Fitting a minibinder to Arabidopsis biotin–protein ligase 1

How does a small protein hold on to a site that offers both the hydrogen-bonding edge of a strand and an uneven, partly nonpolar surface beside it? That was the problem posed by HCS1, the chloroplastic biotin–protein ligase 1 of Arabidopsis thaliana. Nothing here was measured: every structure and every effect on binding was predicted.

The target sequence was: AMESDASCSLVLCGKSSVETEVAKGLKNKNSLKLPDNTKVSLILESEAKNLVKDDDNSFNLSLFMNSIITHRFGRFLIWSPRLSSTHDVVSHNFSELPVGSVCVTDIQFKGRGRTKNVWESPKGCLMYSFTLEMEDGRVVPLIQYVVSLAVTEAVKDVCDKKGLPYIDVKIKWPNDLYVNGLKVGGILCTSTYRSKKFNVSVGVGLNVDNGQPTTCLNAVLKGMAPESNLLKREEILGAFFHKFEKFFDLFMDQGFKSLEELYYRTWLHSEQRVIVEDKVEDQVVQNVVTIQGLTSSGYLLAVGDDNQMYELHPDGNSFDFFKGLVRRKI

The starting binder, 86 residues long, was: MTIKITFKIEAMKMEIEIEITVSDPEELAEIFRWLLEMAEKFGADEVEIEVRVEENGKTYKFTIKVSDPEEALRILEEIIKLIKEL

The binder's second strand paired, backbone to backbone, with target Cys189, Ser191 and Tyr193. The preceding loop and the first helix lay against the surface around target Pro141. Each variant was made from the best design so far, which I'll call the parent, and compared with it.

The first swap was M38F, in the binder's first helix, where Met38 rested on target Phe198. Predicted binding stayed about where it was. Phe38 kept that contact and reached target Gly137, and the binder shifted, but the ring apparently bought nothing. The parent was kept.

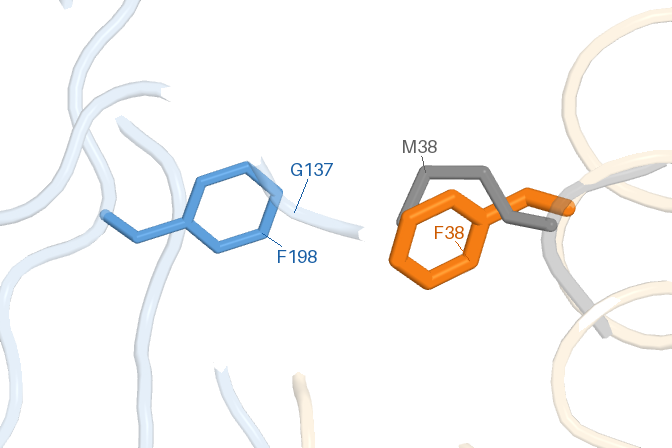
M38F is shown with the old side chain in gray, the new one in orange, and target Gly137 and Phe198 in blue. Only one of the repeated predictions is pictured each time, with dashes for its possible hydrogen bonds; the description keeps to bonds found in a majority of the models.

Next came E15Y with M38L. Binder Glu15 paired through its backbone with target Cys189 and Ser191, while Met38 touched target Phe198. This variant's predicted affinity sank below the parent's. No reliable placement emerged, so contacts could not explain the loss, and both swaps were dropped.

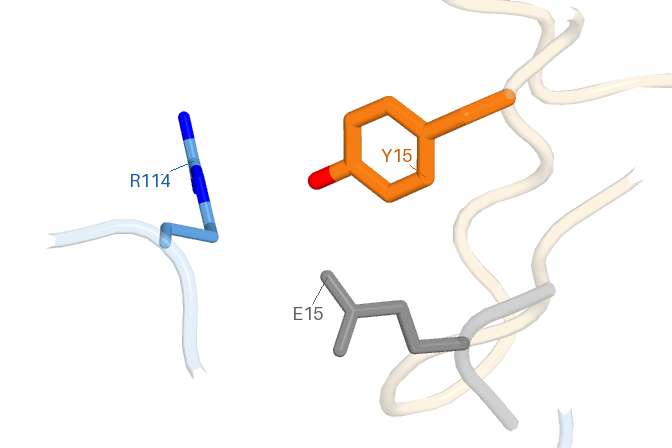
E15Y is shown near target Arg114, with the old binder laid onto the new pose.

L82R changed a leucine in the binder's second helix that had no lasting contact with the target. Introducing it raised the computed affinity, and this variant became the parent. Arg82 made no lasting contact either. Elsewhere, binder Met14 left target Gln144, and binder Lys41 no longer sat close to the like charge of target Arg138. Less repulsion may have helped, though the link was indirect.

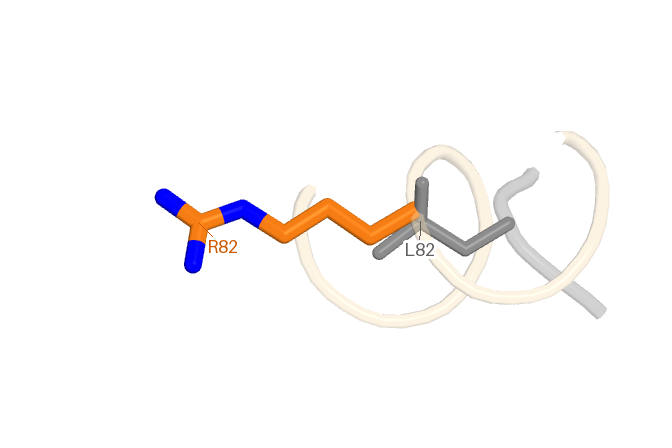
L82R is shown, with no target residue close enough to draw.

M12W was then combined with E17N. Met12, in the binder's loop, nestled among target Pro141, Trp173, Ser297, Gly298 and Tyr299, while binder Glu17 paired with target Ser191 and Tyr193. The effect was to reduce modelled binding, so the parent stayed. Asn17 preserved the pairing. Trp12 traded target Trp173 for Tyr145, and binder Met14 lost target Pro141 and Ile143. The bulky indole may have displaced its neighbor, although neither swap was tested alone.

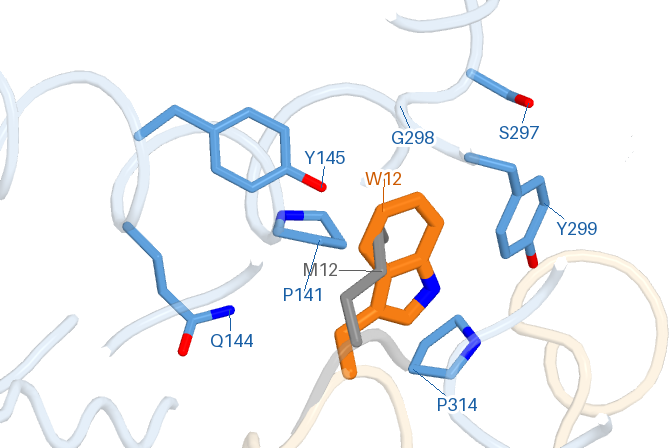
M12W is shown among target Pro141, Gln144, Tyr145, Ser297, Gly298, Tyr299 and Pro314.

Another variant joined M12L, M38L and R82L, changing the same loop methionine, the methionine on target Phe198, and the arginine outside the interface. It was predicted to outbind the parent, and all three swaps were carried forward. Leu12 exchanged target Ser297 for Tyr145, Leu38 moved from target Phe198 to Gly137, and binder Lys41 gained a backbone hydrogen bond to target Ser297. Leucine is nonpolar and less flexible than methionine, which may have helped, but no single swap could claim the credit.

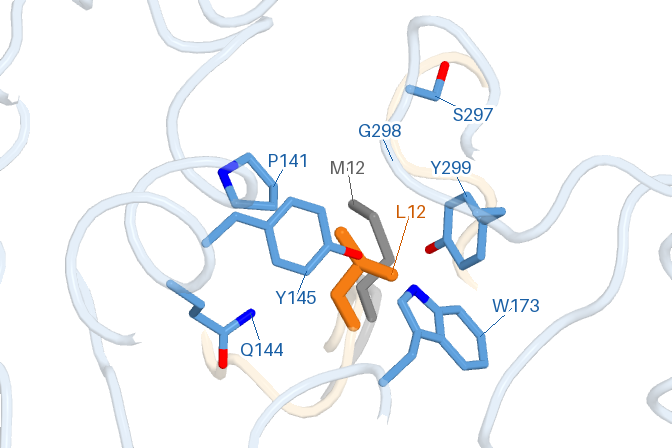
M12L is shown among target Pro141, Gln144, Tyr145, Trp173, Ser297, Gly298 and Tyr299.

On the binder's pairing strand, I16S replaced an isoleucine that lay against target Pro141, Ser191 and Phe198. It appeared severely detrimental to predicted binding and was discarded. The binder had no dependable pose. A small, polar serine presumably could not cover that largely nonpolar patch.

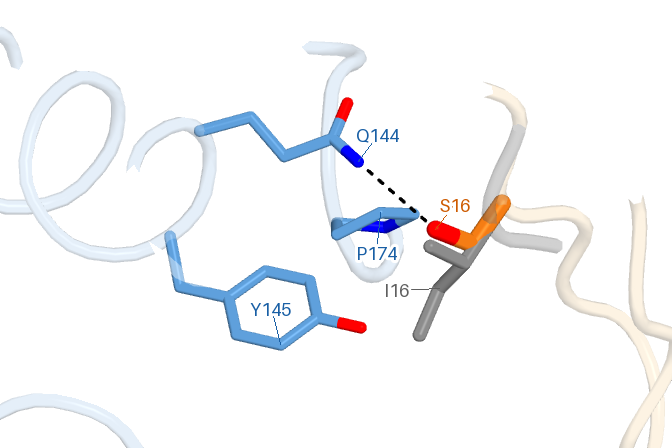
I16S is shown with target Gln144, Tyr145 and Pro174, the old binder overlaid on the new pose.

L12M was paired with W34E. Binder Leu12 sat among target Pro141, Tyr145, Trp173, Gly298 and Tyr299, and Trp34, in the first helix, leaned on target Tyr193. With these swaps, computed binding got worse, and the parent stood. Met12 recovered its earlier contacts, but Glu34 found no steady partner, and binder Ile18 lost target Phe198. Removing aromatic cover from the target strand was a plausible cause.

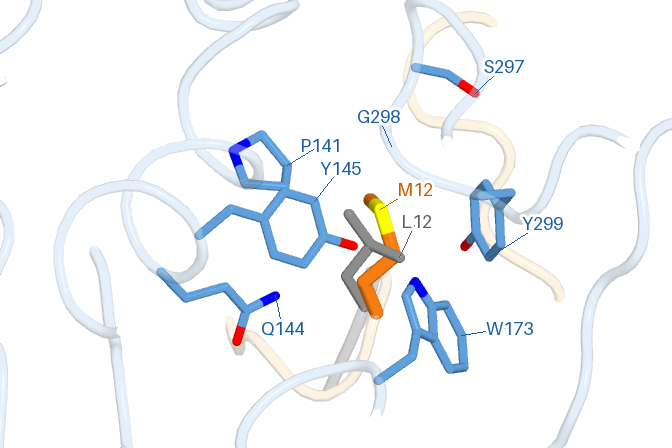
L12M is shown beside target Pro141, Gln144, Tyr145, Trp173, Ser297, Gly298 and Tyr299.

The same loop swap, L12M, came with M14L. Met14, on the binder's second strand, reached in among target Val140, Ile143, Gln144, Cys189, Thr190, Ser191 and Val200. The variant's expected affinity fell far below the parent's, and it was set aside. Leu14 picked up target Pro141 but lost Ile143, Thr190, Ser191 and Val200. This pocket probably suited a long, unbranched side chain better.

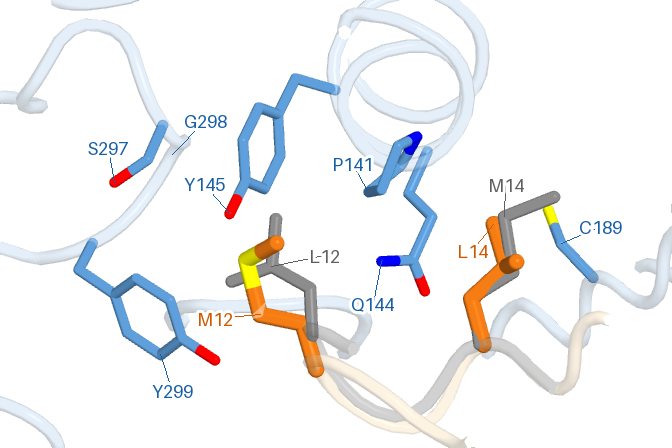
L12M and M14L are shown with target Pro141, Gln144, Tyr145, Cys189, Ser297, Gly298 and Tyr299.

L12M was also tried with I18L, at a binder strand position touching target Tyr193 and Phe198. Introducing the pair sharply lowered predicted affinity, and neither was kept. There was no trustworthy pose to interpret. Isoleucine favors strands more than leucine does, but that explanation remained a guess.

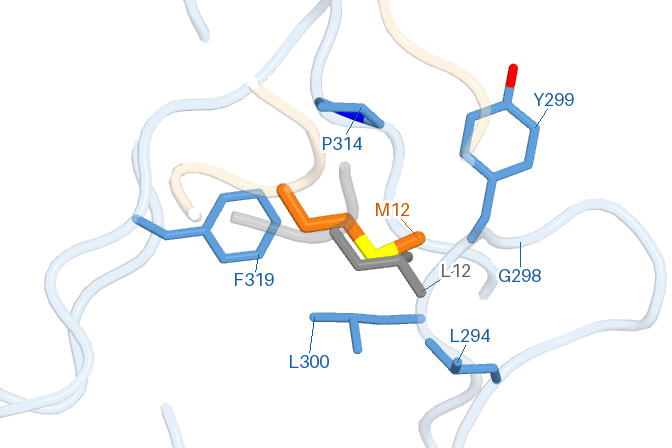
L12M is shown with target Leu294, Gly298, Tyr299, Leu300, Pro314 and Phe319, the old binder overlaid on the new pose.

Then L12M came with V47L, in the binder's third strand, where valine made no regular contact with the target. What this did to modelled binding was improve it, giving a new parent. Met12 kept the leucine's partners and added target Ser297, while Leu47 stayed off the interface. Since the other L12M combinations had lost, better packing within the binder by Leu47 was a tempting inference, but the swaps were not separated.

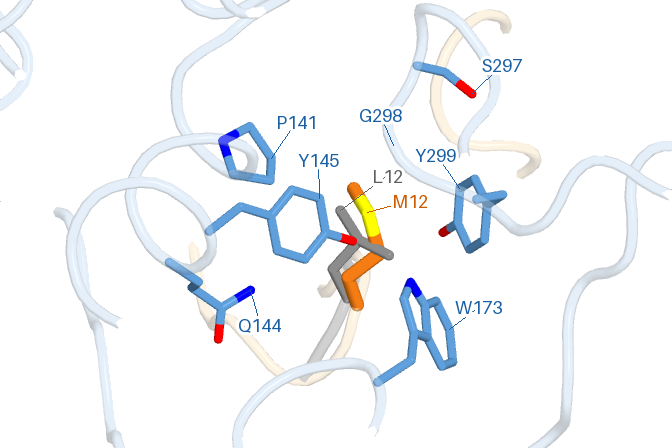
L12M is shown against target Pro141, Gln144, Tyr145, Trp173, Ser297, Gly298 and Tyr299.

I16M with L47V changed the isoleucine on target Pro141, Ser191 and Phe198 and restored the third-strand valine. In the prediction, this binder probably underperformed the parent, which was retained. Met16 gained target Gly137 and Val140 but lost Ser191. A flexible chain may have braced the strand less well, or the reversal at binder position 47 may have mattered.

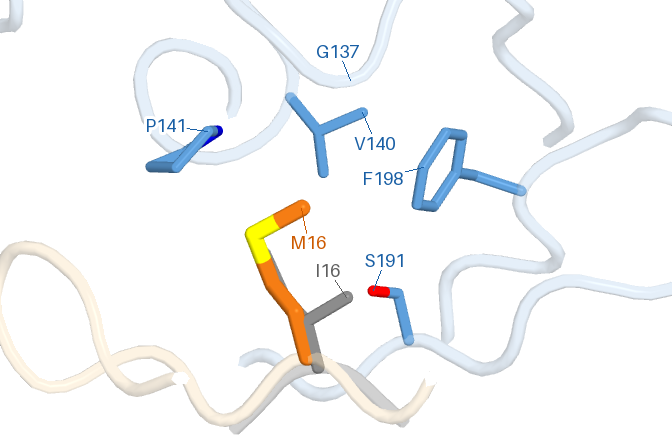
I16M is shown with target Gly137, Val140, Pro141, Ser191 and Phe198.

I16F with L47V altered the same two binder residues. The combination appeared highly detrimental to computed binding and was dropped. Phe16 touched target Val140 and Pro141 but gave up Ser191 and Phe198, and binder Met14 lost target Thr190. The rigid ring was probably an awkward fit.

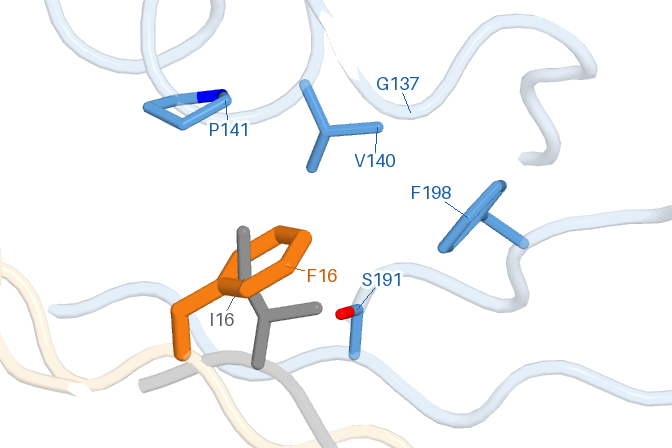
I16F is shown with target Gly137, Val140, Pro141, Ser191 and Phe198.

In the binder's first helix, K41W replaced a lysine lying against target Arg138 and Ser297. Here predicted binding got better, and the variant became the parent. Trp41 kept both partners, added target Ser296, and hydrogen-bonded to the backbone of Arg138. An indole offers a broad face and a hydrogen-bond donor without a positive charge, which likely suited a spot beside arginine.

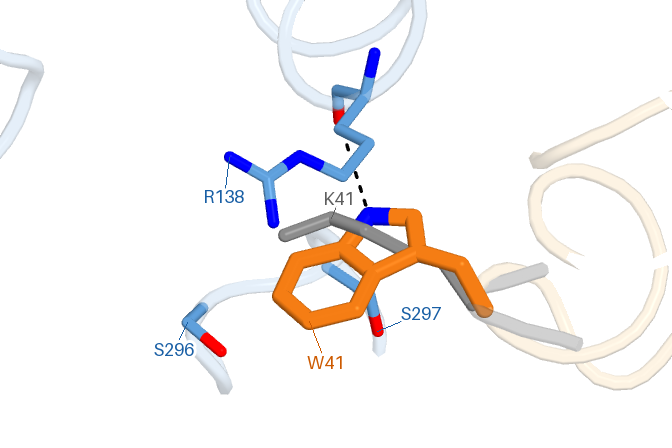
K41W is shown with target Arg138, Ser296 and Ser297.

E10D, W41K and L47V came together, changing that tryptophan and two binder strand residues with no steady target contact. The variant's modelled affinity dropped below that of the parent, which stayed. Asp10 only grazed target Tyr299, and Lys41 lost target Ser296 and the hydrogen bond to Arg138. Undoing the previous gain probably explained at least part of the decline.

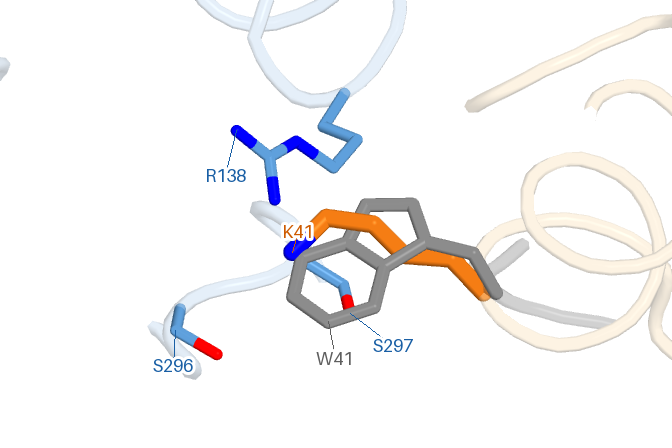
W41K is shown with target Arg138, Ser296 and Ser297.

W41K and L47V were also combined with L38W, where binder Leu38 touched target Gly137 and Arg138. Introducing all three greatly lowered the expected affinity, and none was kept. Trp38 merely brushed target Gly137, Lys41 scarcely reached target Arg138, and binder Ile20 and Trp34 lost target Tyr193. Phenylalanine had been tolerated at position 38, but the larger tryptophan may have pushed the helix away.

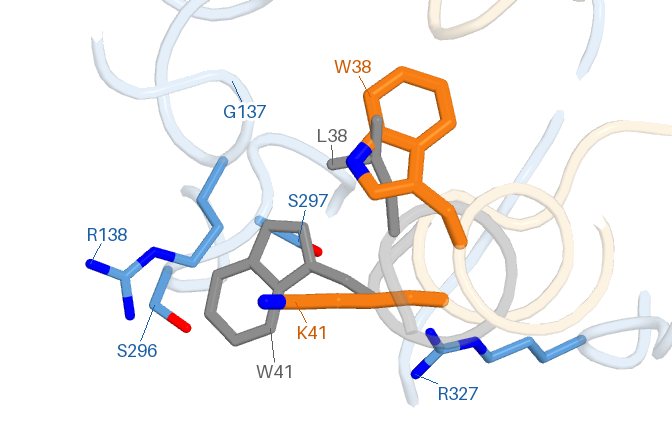
W41K and L38W are shown with target Gly137, Arg138, Ser296, Ser297 and Arg327.

W41Y with L47V put a different ring where binder Trp41 spanned target Arg138, Ser296 and Ser297. The result was a slight reduction in predicted binding, so the parent remained. Tyr41 still met target Arg138 and Ser297, but lacked Ser296 and the hydrogen bond. Tyrosine seemed a partial substitute, though Val47 could also have accounted for the difference.

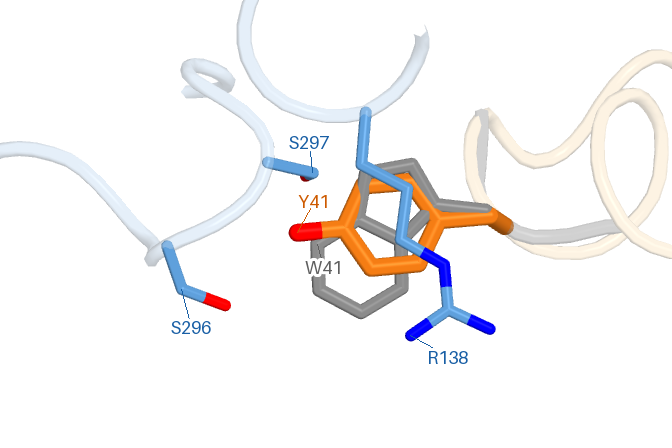
W41Y is shown with target Arg138, Ser296 and Ser297.

The best design overall was therefore the K41W variant, which differed from the start by M38L, K41W and V47L. It was predicted to bind far better than the starting binder, with a confidently modelled interface.

Its sequence was: MTIKITFKIEAMKMEIEIEITVSDPEELAEIFRWLLELAEWFGADELEIEVRVEENGKTYKFTIKVSDPEEALRILEEIIKLIKEL

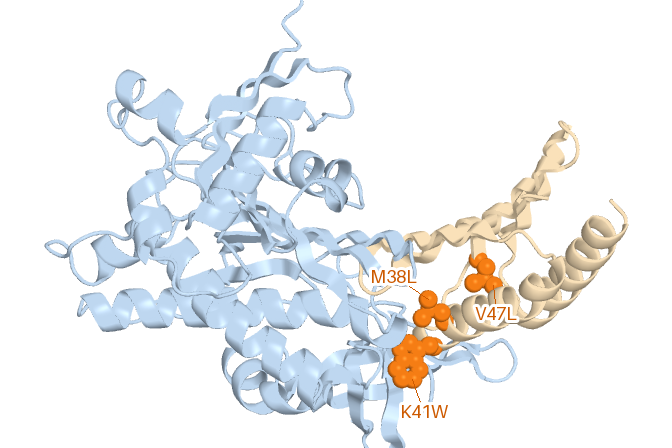
The whole final complex is shown with the target in pale blue, the binder in pale orange, and side chains that differ from the start as orange spheres.

So what did this target want? The predictions favored a binder strand paired through Glu15, Glu17 and Glu19 with target Ser191 and Tyr193, with Glu19 also forming a salt bridge to target Arg194. They favored slender Met14 in the pocket by target Ile143, branched Ile16 and Ile18 over target Phe198, and methionine or leucine at binder position 12. On the binder's helix, they favored aromatic Trp34 against target Tyr193, a moderately sized nonpolar residue at 38, and, in the clearest single result, tryptophan at 41 beside target Arg138. Binder Phe42 packed against target Pro141 but was never varied, and Leu47 may have helped from outside the interface.

The swaps to avoid, on these predictions, were serine or phenylalanine at binder position 16, leucine at 14 or 18, tryptophan at 12 or 38, and glutamate at 34. Except for the serine, each came with other swaps, so those warnings remained inferences.